# Editing a minibinder against HdcB

The target was the HdcB protein from Fructilactobacillus fructivorans.

Target sequence: MHAKLSKFHGLQKALGSQFNQYLTTNLPKERVRGLLVDKSETKTSVLIITKTELLIFQDENQTFSHRSYPRNMIETMTFVSGVPNGALKFQIRNQKFNYQNIVYGRVYDFTQSVLKRGLTAAKYDNTIRGESNYLTNTDHGKEVDRLRVAMQNGKLSRYEYDDLNGSISKAGK

Starting binder sequence: SRIQLEVVRGIISIMLDVLENLDDPEIAKNVNEILKAIKKEAERHGVPEEFYEPARRVIARAAREAGIKVN

Predicted structure:
């Protein structure tokens, strides 16, 4: 098992041995920050996000291929979580990508990684790149800071801000 | 619990991403699906309604202010 994929438990069962070998052989050198698997009637796709790239691997009738896109070229993104497996749509230039049956990985974790980087990366260069991979009490504070900024910018009312902070506090107990 | 906290944090992050991108037609078009998905995902993890409903209310309020029909 490739070291960069060891944290994605059950991935080999989702892909099969030959496609998993292809994926492992062609992984980028950069750390894998997010991974999703979509299965359609005709192909299996693996989406991988790194610091600088979105990679899309495909298995179409045991024909394997992959392509890389600069991460900051992602222009729009629509996401749905948990119905039943989640869905993801996005656009790079004029090309639309539509994944309607995510069978592995959490769409909200993936979209959070892409949206924070892809929608603003070109404008907020290296200062936004300090994302951590592990969960700590300090990670919980990032949502609180974003909530405060949203309230200060008029996107949340004081009542909504207090209500959301209460949800975080209650869930942590 | 730790699991409930992670789910709520993810839901709030989704809510914030929606607020920041509501002028995107693809996000606007899918607001009702996003609202349904948040509820289903939270319920799958046993997260009580009072923990995730505040985020859903914010999405619905912001969408209505932008002229989007919320079911």
């Amino acid at each position: 098992m490739h070291a960069k994929l060891s944290k994605f438990h059950g991935l080999q069962k989702a892909l099969g041995s030959q496609f998993n070998q292809y994926l492992t052989t062609n992984l980028p050198k950069e750390r894998v920050r997010g991974l999703l698997v979509d299965k359609s009637e005709t192909k299996t796709s693996v989406l991988i996000i790194t610091k600088t790239e979105l990679l899309i691997f495909q298995d179409e009738n045991q024909t394997f291929s992959h392509r890389s896109y600069p991460r900051n070229m992602i222009e729009t993104m629509t996401f749905v979580s948990g119905v039943p497996n989640g869905a993801l749509k996005f656009q790079i230039r004029n090309q639309k990508f539509n994944y309607q049956n995510i069978v592995y990985g959490r769409v909200y974790d993936f979209t959070q990684s892409v949206l924070k980087r892809g929608l603003t990366a070109a404008k907020y260069d290296n200062t936004i790149r300090g994302e951590s991979n592990y969960l700590t009490n300090t990670d919980h504070g990032k949502e609180v800071d974003r909530l405060r900024v949203a309230m200060q910018n008029g996107k949340l009312s004081r009542y909504e801000y207090d209500d959301l902070n209460g949800s975080i506090s209650k869930a942590g107990k | 619990s730790r699991i409930q906290l992670e789910v709520v944090r993810g839901i709030i992050s989704i809510m914030l991403d929606v607020l920041e991108n509501l002028d995107d037609p693809e996000i606007a078009k899918n607001v009702n699906e996003i609202l349904k998905a948040i509820k289903k995902e939270a319920e799958r993890h046993g997260v009580p309604e009072e923990f995730y409903e505040p985020a859903r209310r914010v999405i619905a309020r912001a969408a209505r202010e932008a002229g989007i029909k919320v079911n």

None of these binders was made or tested; every structure and binding effect is a computed prediction.

## Trial 1: p.Ser13Asp

Binder Ser13, in helix 1, hydrogen-bonded to target Gln112 and Arg146. Against the starting design, the first incumbent, p.Ser13Asp was predicted to be about equivalent and was not kept. The aspartate formed a salt bridge with target Arg146 but sat near negatively charged Glu143, so attraction and repulsion may have cancelled.

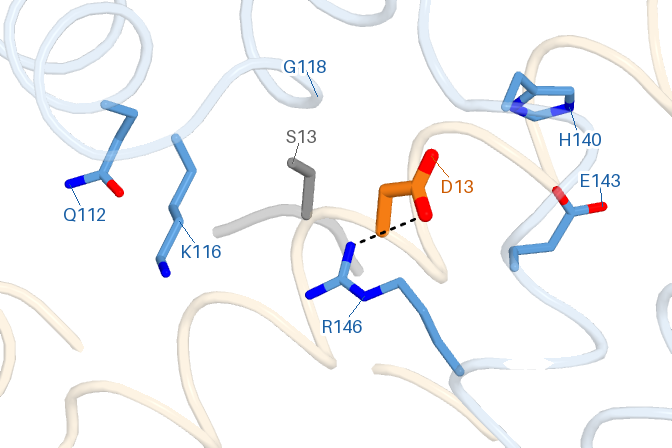
The p.Ser13Asp site, with the old side chain gray, the new one orange, and target residues including Gln112, Glu143 and Arg146 blue. Throughout, dashed lines are the polar contacts of just the one model drawn; a bond that most other predictions lack is treated as absent in the text.

## Trial 2: p.Ser1Leu

At the binder's N-terminus, Ser1 made backbone-to-backbone hydrogen bonds with target Ala171 and Lys173. According to the structural model, p.Ser1Leu decreased binding. The binder shifted, and leucine found no lasting partner. A small polar residue may let this terminus settle against the target more easily.

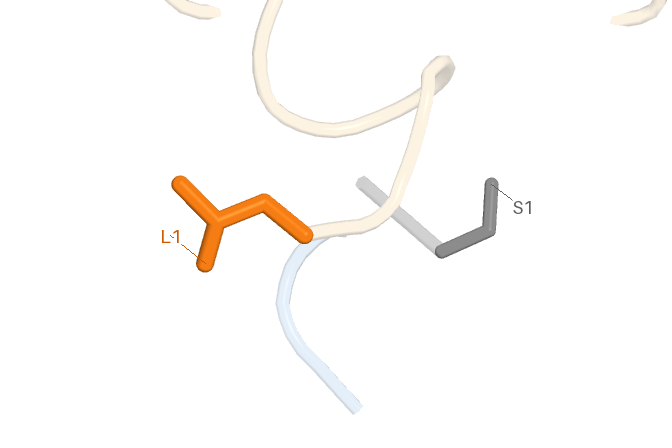
The p.Ser1Leu site, with no target residue near enough to draw.

## Trial 3: p.Arg44Tyr

Binder Arg44, in helix 2, had no stable contact with the target. Predicted affinity for the p.Arg44Tyr variant stayed about the same, and the incumbent remained. Tyrosine was equally unengaged, which probably explains why trading a charge for a ring mattered little.

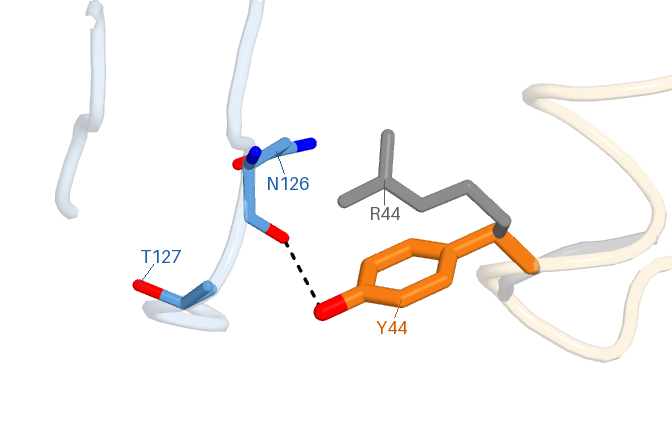
The p.Arg44Tyr site with target Asn126 and Thr127.

## Trial 4: p.Leu16Pro

Binder Leu16, in helix 1, rested against target Arg146 and Leu147. Compared with the incumbent, p.Leu16Pro was predicted to bind far more weakly. The binder could no longer be placed reliably. Proline lacks the backbone amide hydrogen a helix needs, so it probably distorted helix 1 as well as removing leucine's packing.

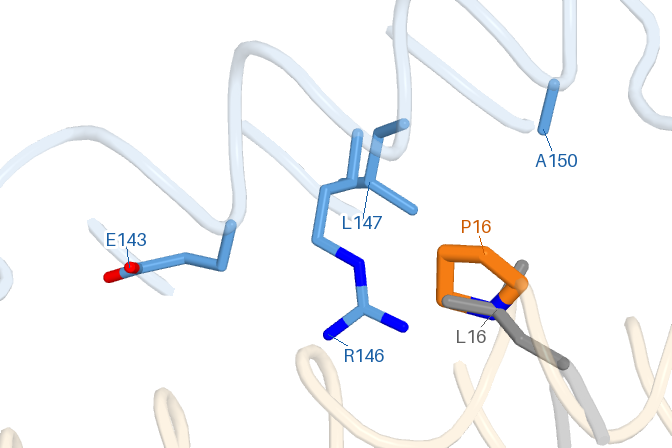
The p.Leu16Pro site with target Glu143, Arg146, Leu147 and Ala150.

## Trial 5: p.Ile27Phe

Binder Ile27, in helix 2, had no consistent target partner. In the model, p.Ile27Phe left binding essentially unaffected, and it was not adopted. Phenylalanine found no partner either. The pose shifted, with packing gained at target Leu164 perhaps offsetting packing lost at Ile168.

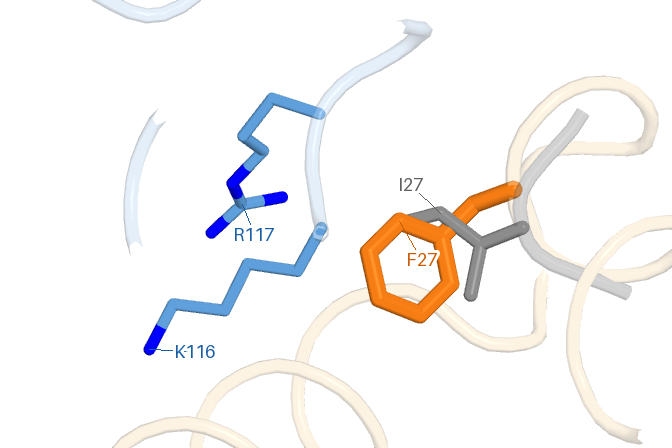
The p.Ile27Phe site with target Lys116 and Arg117.

## Trial 6: p.Pro54Gln

Binder Pro54, in helix 3, lay against target Asp163. Predicted affinity for the p.Pro54Gln variant went down. Glutamine kept that contact and added a hydrogen bond to target Ser167, but the binder moved, losing its Ser1 backbone bonds and the contact between its Val8 and target Ser167. Those losses may have outweighed the new bond.

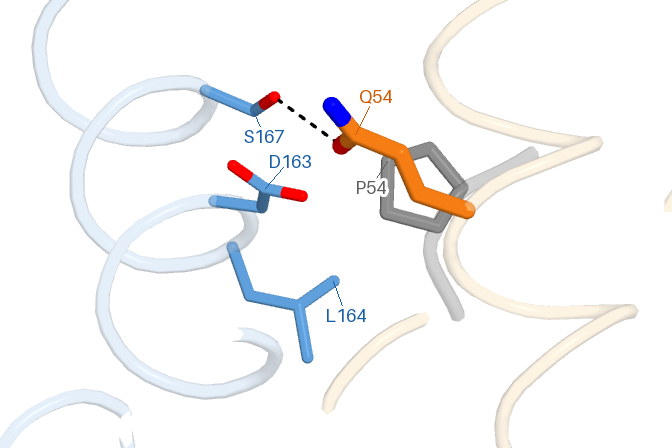
The p.Pro54Gln site with target Asp163, Leu164 and Ser167.

## Trial 7: p.Gly10Asp, p.Phe51Ile, p.Pro54Lys and p.Val58Thr

Binder Gly10, in helix 1, grazed target Tyr108. In helix 3, Phe51 touched target Lys170 and Ala171 and bonded through its backbone to Ser167; binder Pro54 met target Asp163, and Val58 met target Leu156 and Glu160. Against the incumbent, the combination was predicted to be weaker.

Asp10 and Lys54 formed salt bridges with target Arg129 and Asp163, respectively. However, Ile51 and Thr58 hardly reached the target, and binder Ser1 lost its backbone bonds. The new charge pairs apparently could not compensate, though no single edit can be blamed.

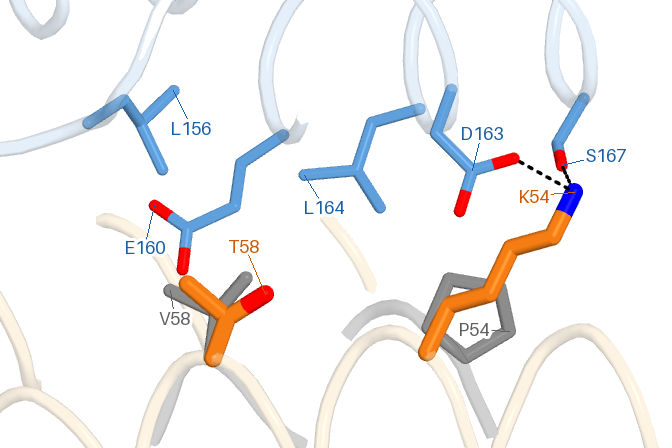
The p.Pro54Lys and p.Val58Thr sites with target Leu156, Glu160, Asp163 and Ser167.

## Trial 8: p.Asn30Phe

Binder Asn30, in helix 2, made no persistent target contact. According to the model, p.Asn30Phe left binding about unchanged, so the starting design remained the incumbent. The ring also stayed unengaged, and hydrophobic bulk presumably offers little without a surface to cover.

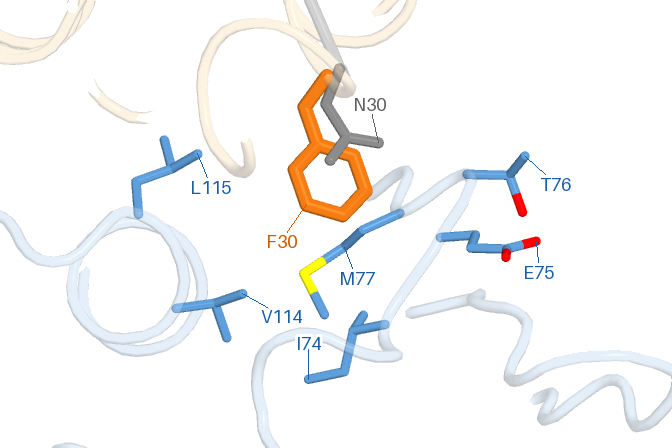
The p.Asn30Phe site with target Ile74 to Met77, Val114 and Leu115.

## Trial 9: p.Gln4Arg

Binder Gln4, early in helix 1, only brushed target Ala171. Predicted affinity for the p.Gln4Arg variant went up, making it the new incumbent. Arginine packed against target Ala171 and hydrogen-bonded to the backbone of Ala171 and Lys173. Its length and hydrogen-bond donors plausibly suited the exposed carbonyls where the target's last helix ends.

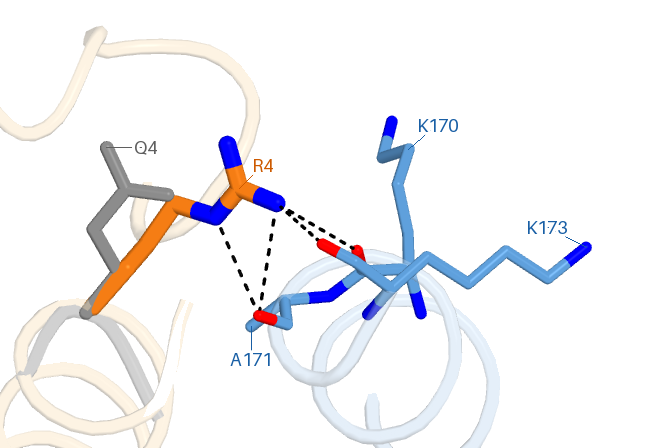
The p.Gln4Arg site with target Lys170, Ala171 and Lys173.

## Trial 10: p.Ile12Tyr, p.Ile14His, p.Ala55Phe and p.Arg57Lys

In binder helix 1, Ile12 nestled among target Leu147, Leu164 and Ile168, while Ile14 touched target Tyr108. In helix 3, Ala55 grazed target Leu164 and Arg57 formed a salt bridge with target Asp163. Relative to the incumbent, predicted binding was far weaker.

Tyr12 retained only target Ile168, while Phe55 took over target Leu147 and Leu164. His14 and Lys57 held no stable contacts. Two large rings may have crowded one hydrophobic patch, but their effects cannot be separated from the other losses.

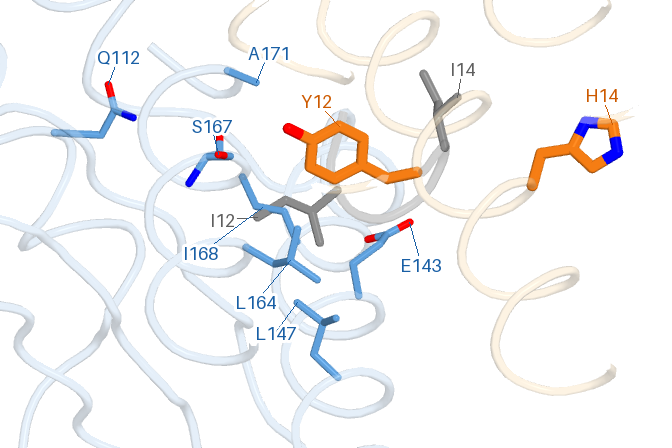
The p.Ile12Tyr and p.Ile14His sites with target residues including Leu147, Leu164 and Ile168.

## Trial 11: p.Glu6Arg, p.Ile14Thr, p.Glu33Arg and p.Ile34Tyr

In binder helix 1, Glu6 skimmed target Tyr134 and Leu135, and Ile14 lay against target Tyr108. Binder Glu33 and Ile34, in helix 2, had no regular partners. According to the model, these edits increased binding, and all four joined the incumbent.

In a shifted pose, Thr14 hydrogen-bonded to the backbone of target Ser81 and Val83, and Arg33 to that of target Asn85 and Gln100. Tyr34 covered target Val80, while Arg6 only brushed target Thr136. Binder Asp17 also reached target Val80 and Ser81. Engaging this strand-and-loop surface probably drove the gain, with credit belonging to the group.

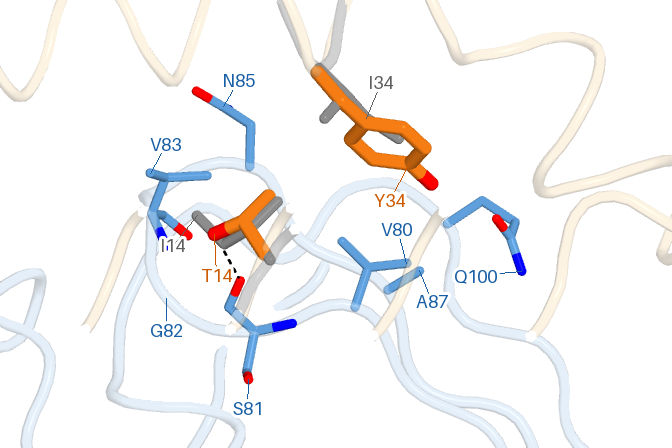
The p.Ile14Thr and p.Ile34Tyr sites with target residues including Val80, Ser81 and Val83.

## Trial 12: p.Glu26Leu

Binder Glu26, in helix 2, made only glancing contact with target Lys89, Asn98 and Gln100. Predicted affinity for the p.Glu26Leu variant rose, and the edit was carried forward.

Leucine packed against target Lys89 and Gln100, probably using the nonpolar stretches of these polar side chains. Binder Arg9 and Ser13 gained hydrogen bonds to the target backbone at His140 and Asp139, respectively. Binder Arg4 lost its bonds to the target backbone, suggesting they were dispensable here.

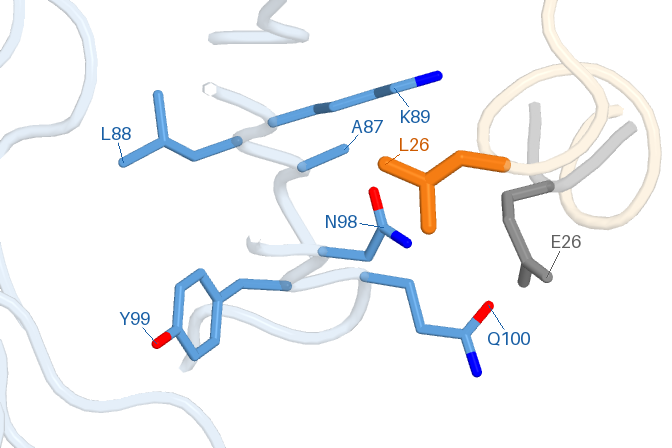
The p.Glu26Leu site with target residues including Lys89, Asn98 and Gln100.

## Trial 13: p.Leu5Val, p.Arg9Asp, p.Ile12Tyr and p.Ala55Tyr

In binder helix 1, Leu5 touched target Ala171 and Gly172, Arg9 bonded to target His140 and Glu143, and Ile12 sat against target Glu143, Leu147, Leu164 and Ile168. Binder Ala55, in helix 3, skimmed target Leu164. Against the incumbent, this set was predicted to be far weaker.

No reliable pose emerged, so contacts cannot explain the result. Plausibly, Asp9 repelled target Glu143, and paired rings at binder positions 12 and 55 again caused crowding.

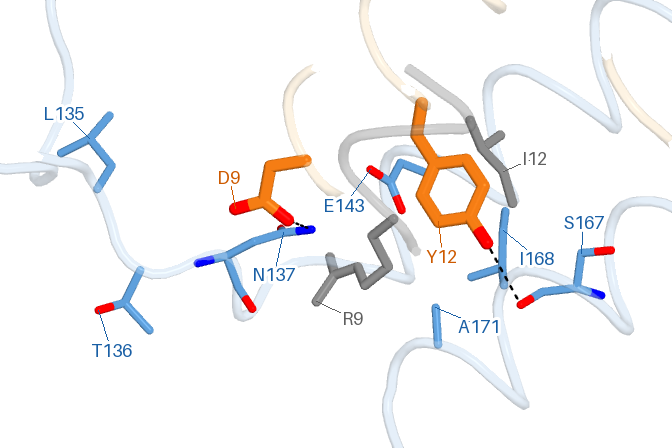
The p.Ile12Tyr and p.Arg9Asp sites with target residues including Leu135, Glu143 and Ile168.

## Trial 14: p.Ile12Gln

This trial changed only binder Ile12, the helix 1 residue facing target Glu143, Leu147, Leu164 and Ile168. In the model, p.Ile12Gln sharply decreased binding. Glutamine still touched target Leu164 and Ile168 and hydrogen-bonded to the Leu164 backbone, but lost Glu143 and Leu147. A polar amide was probably a poor substitute for a branched hydrocarbon on this largely nonpolar patch.

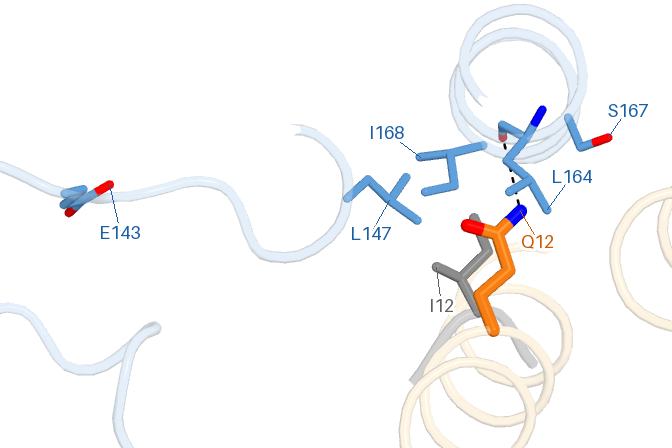
The p.Ile12Gln site with target Glu143, Leu147, Leu164 and Ile168.

## Trial 15: p.Leu5Met, p.Arg9Gln, p.Tyr34Asn and p.Arg57His

These edits spanned all three binder helices. Leu5 met target Ala171 and Gly172, Tyr34 covered target Val80 and Val83, and Arg9 and Arg57 formed salt bridges with target Glu143 and Asp163, respectively. Predicted affinity for the variant fell steeply.

Met5 packed against target Ile168 and Ala171, and Gln9 still touched target Glu143, but both salt bridges vanished. Asn34 disengaged, and His57 merely grazed target Glu160. Losing charge pairs and aromatic packing together probably explains the drop, in unknown shares.

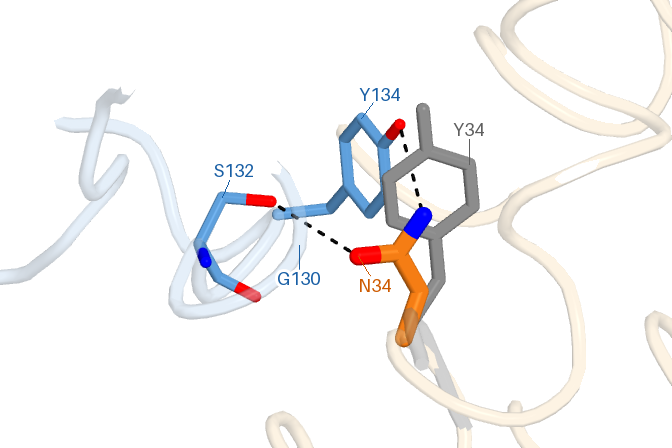
The p.Tyr34Asn site with target Gly130, Ser132 and Tyr134.

## Trial 16: p.Arg61Phe

Binder Arg61, in helix 3, formed a salt bridge with target Glu160 and a hydrogen bond to the backbone of target Lys155. Compared with the incumbent, p.Arg61Phe was predicted to bind far more weakly. Phenylalanine could make neither interaction and scarcely reached target Glu160. Some helix 1 contacts also disappeared, suggesting that the arginine helped position the whole binder.

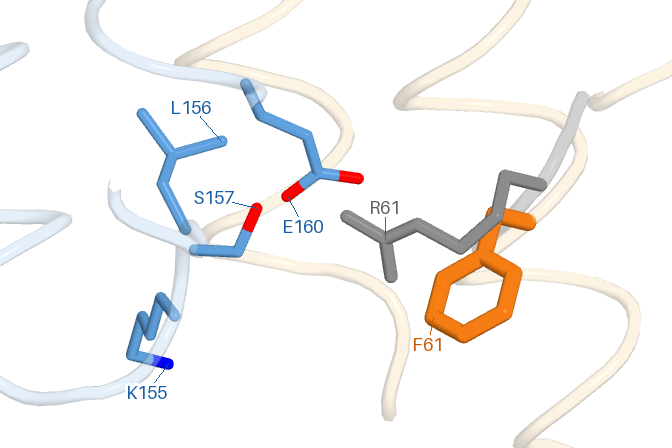
The p.Arg61Phe site with target Lys155, Leu156, Ser157 and Glu160.

## The final design

The overall best was the incumbent from trial 12, predicted to bind far better than the start. It carried p.Gln4Arg, p.Glu6Arg, p.Ile14Thr, p.Glu26Leu, p.Glu33Arg and p.Ile34Tyr.

Final binder sequence: SRIRLRVVRGIISTMLDVLENLDDPLIAKNVNRYLKAIKKEAERHGVPEEFYEPARRVIARAAREAGIKVN

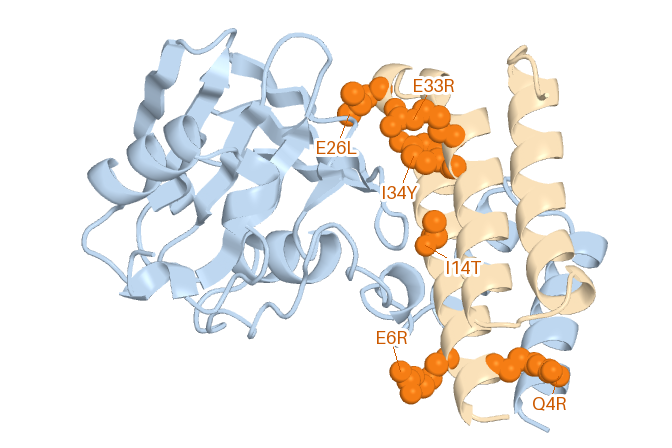
The final complex, with the target pale blue, the binder pale orange, and side chains that differ from the start as orange spheres.

## What HdcB wants from a binder

The predictions favor an unbroken helix 1 presenting aliphatic side chains, notably Ile12 and Leu16, to the target patch of Leu147, Leu164 and Ile168. Around it they favor complementary charges: binder Arg61 with target Glu160, Arg9 with target Glu143, Arg57 with target Asp163, and Asp17 and Glu20 with target Arg146. Of these charged residues, only Arg61 was edited alone.

Toward the edges, single edits support arginine at binder position 4, beside target Ala171, and leucine at position 26, against target Lys89 and Gln100. The target surface around Val80 to Asn85 appears to suit hydrogen-bond donors at binder positions 14 and 33 and an aromatic ring at 34, although these arrived together.

The predictions disfavor proline at binder position 16, a polar amide at 12, paired aromatic rings at 12 and 55, and loss of the interface salt bridges. They also favor keeping binder Ser1 and Pro54: a new hydrogen bond or salt bridge did not guarantee better predicted binding when existing contacts were lost with it.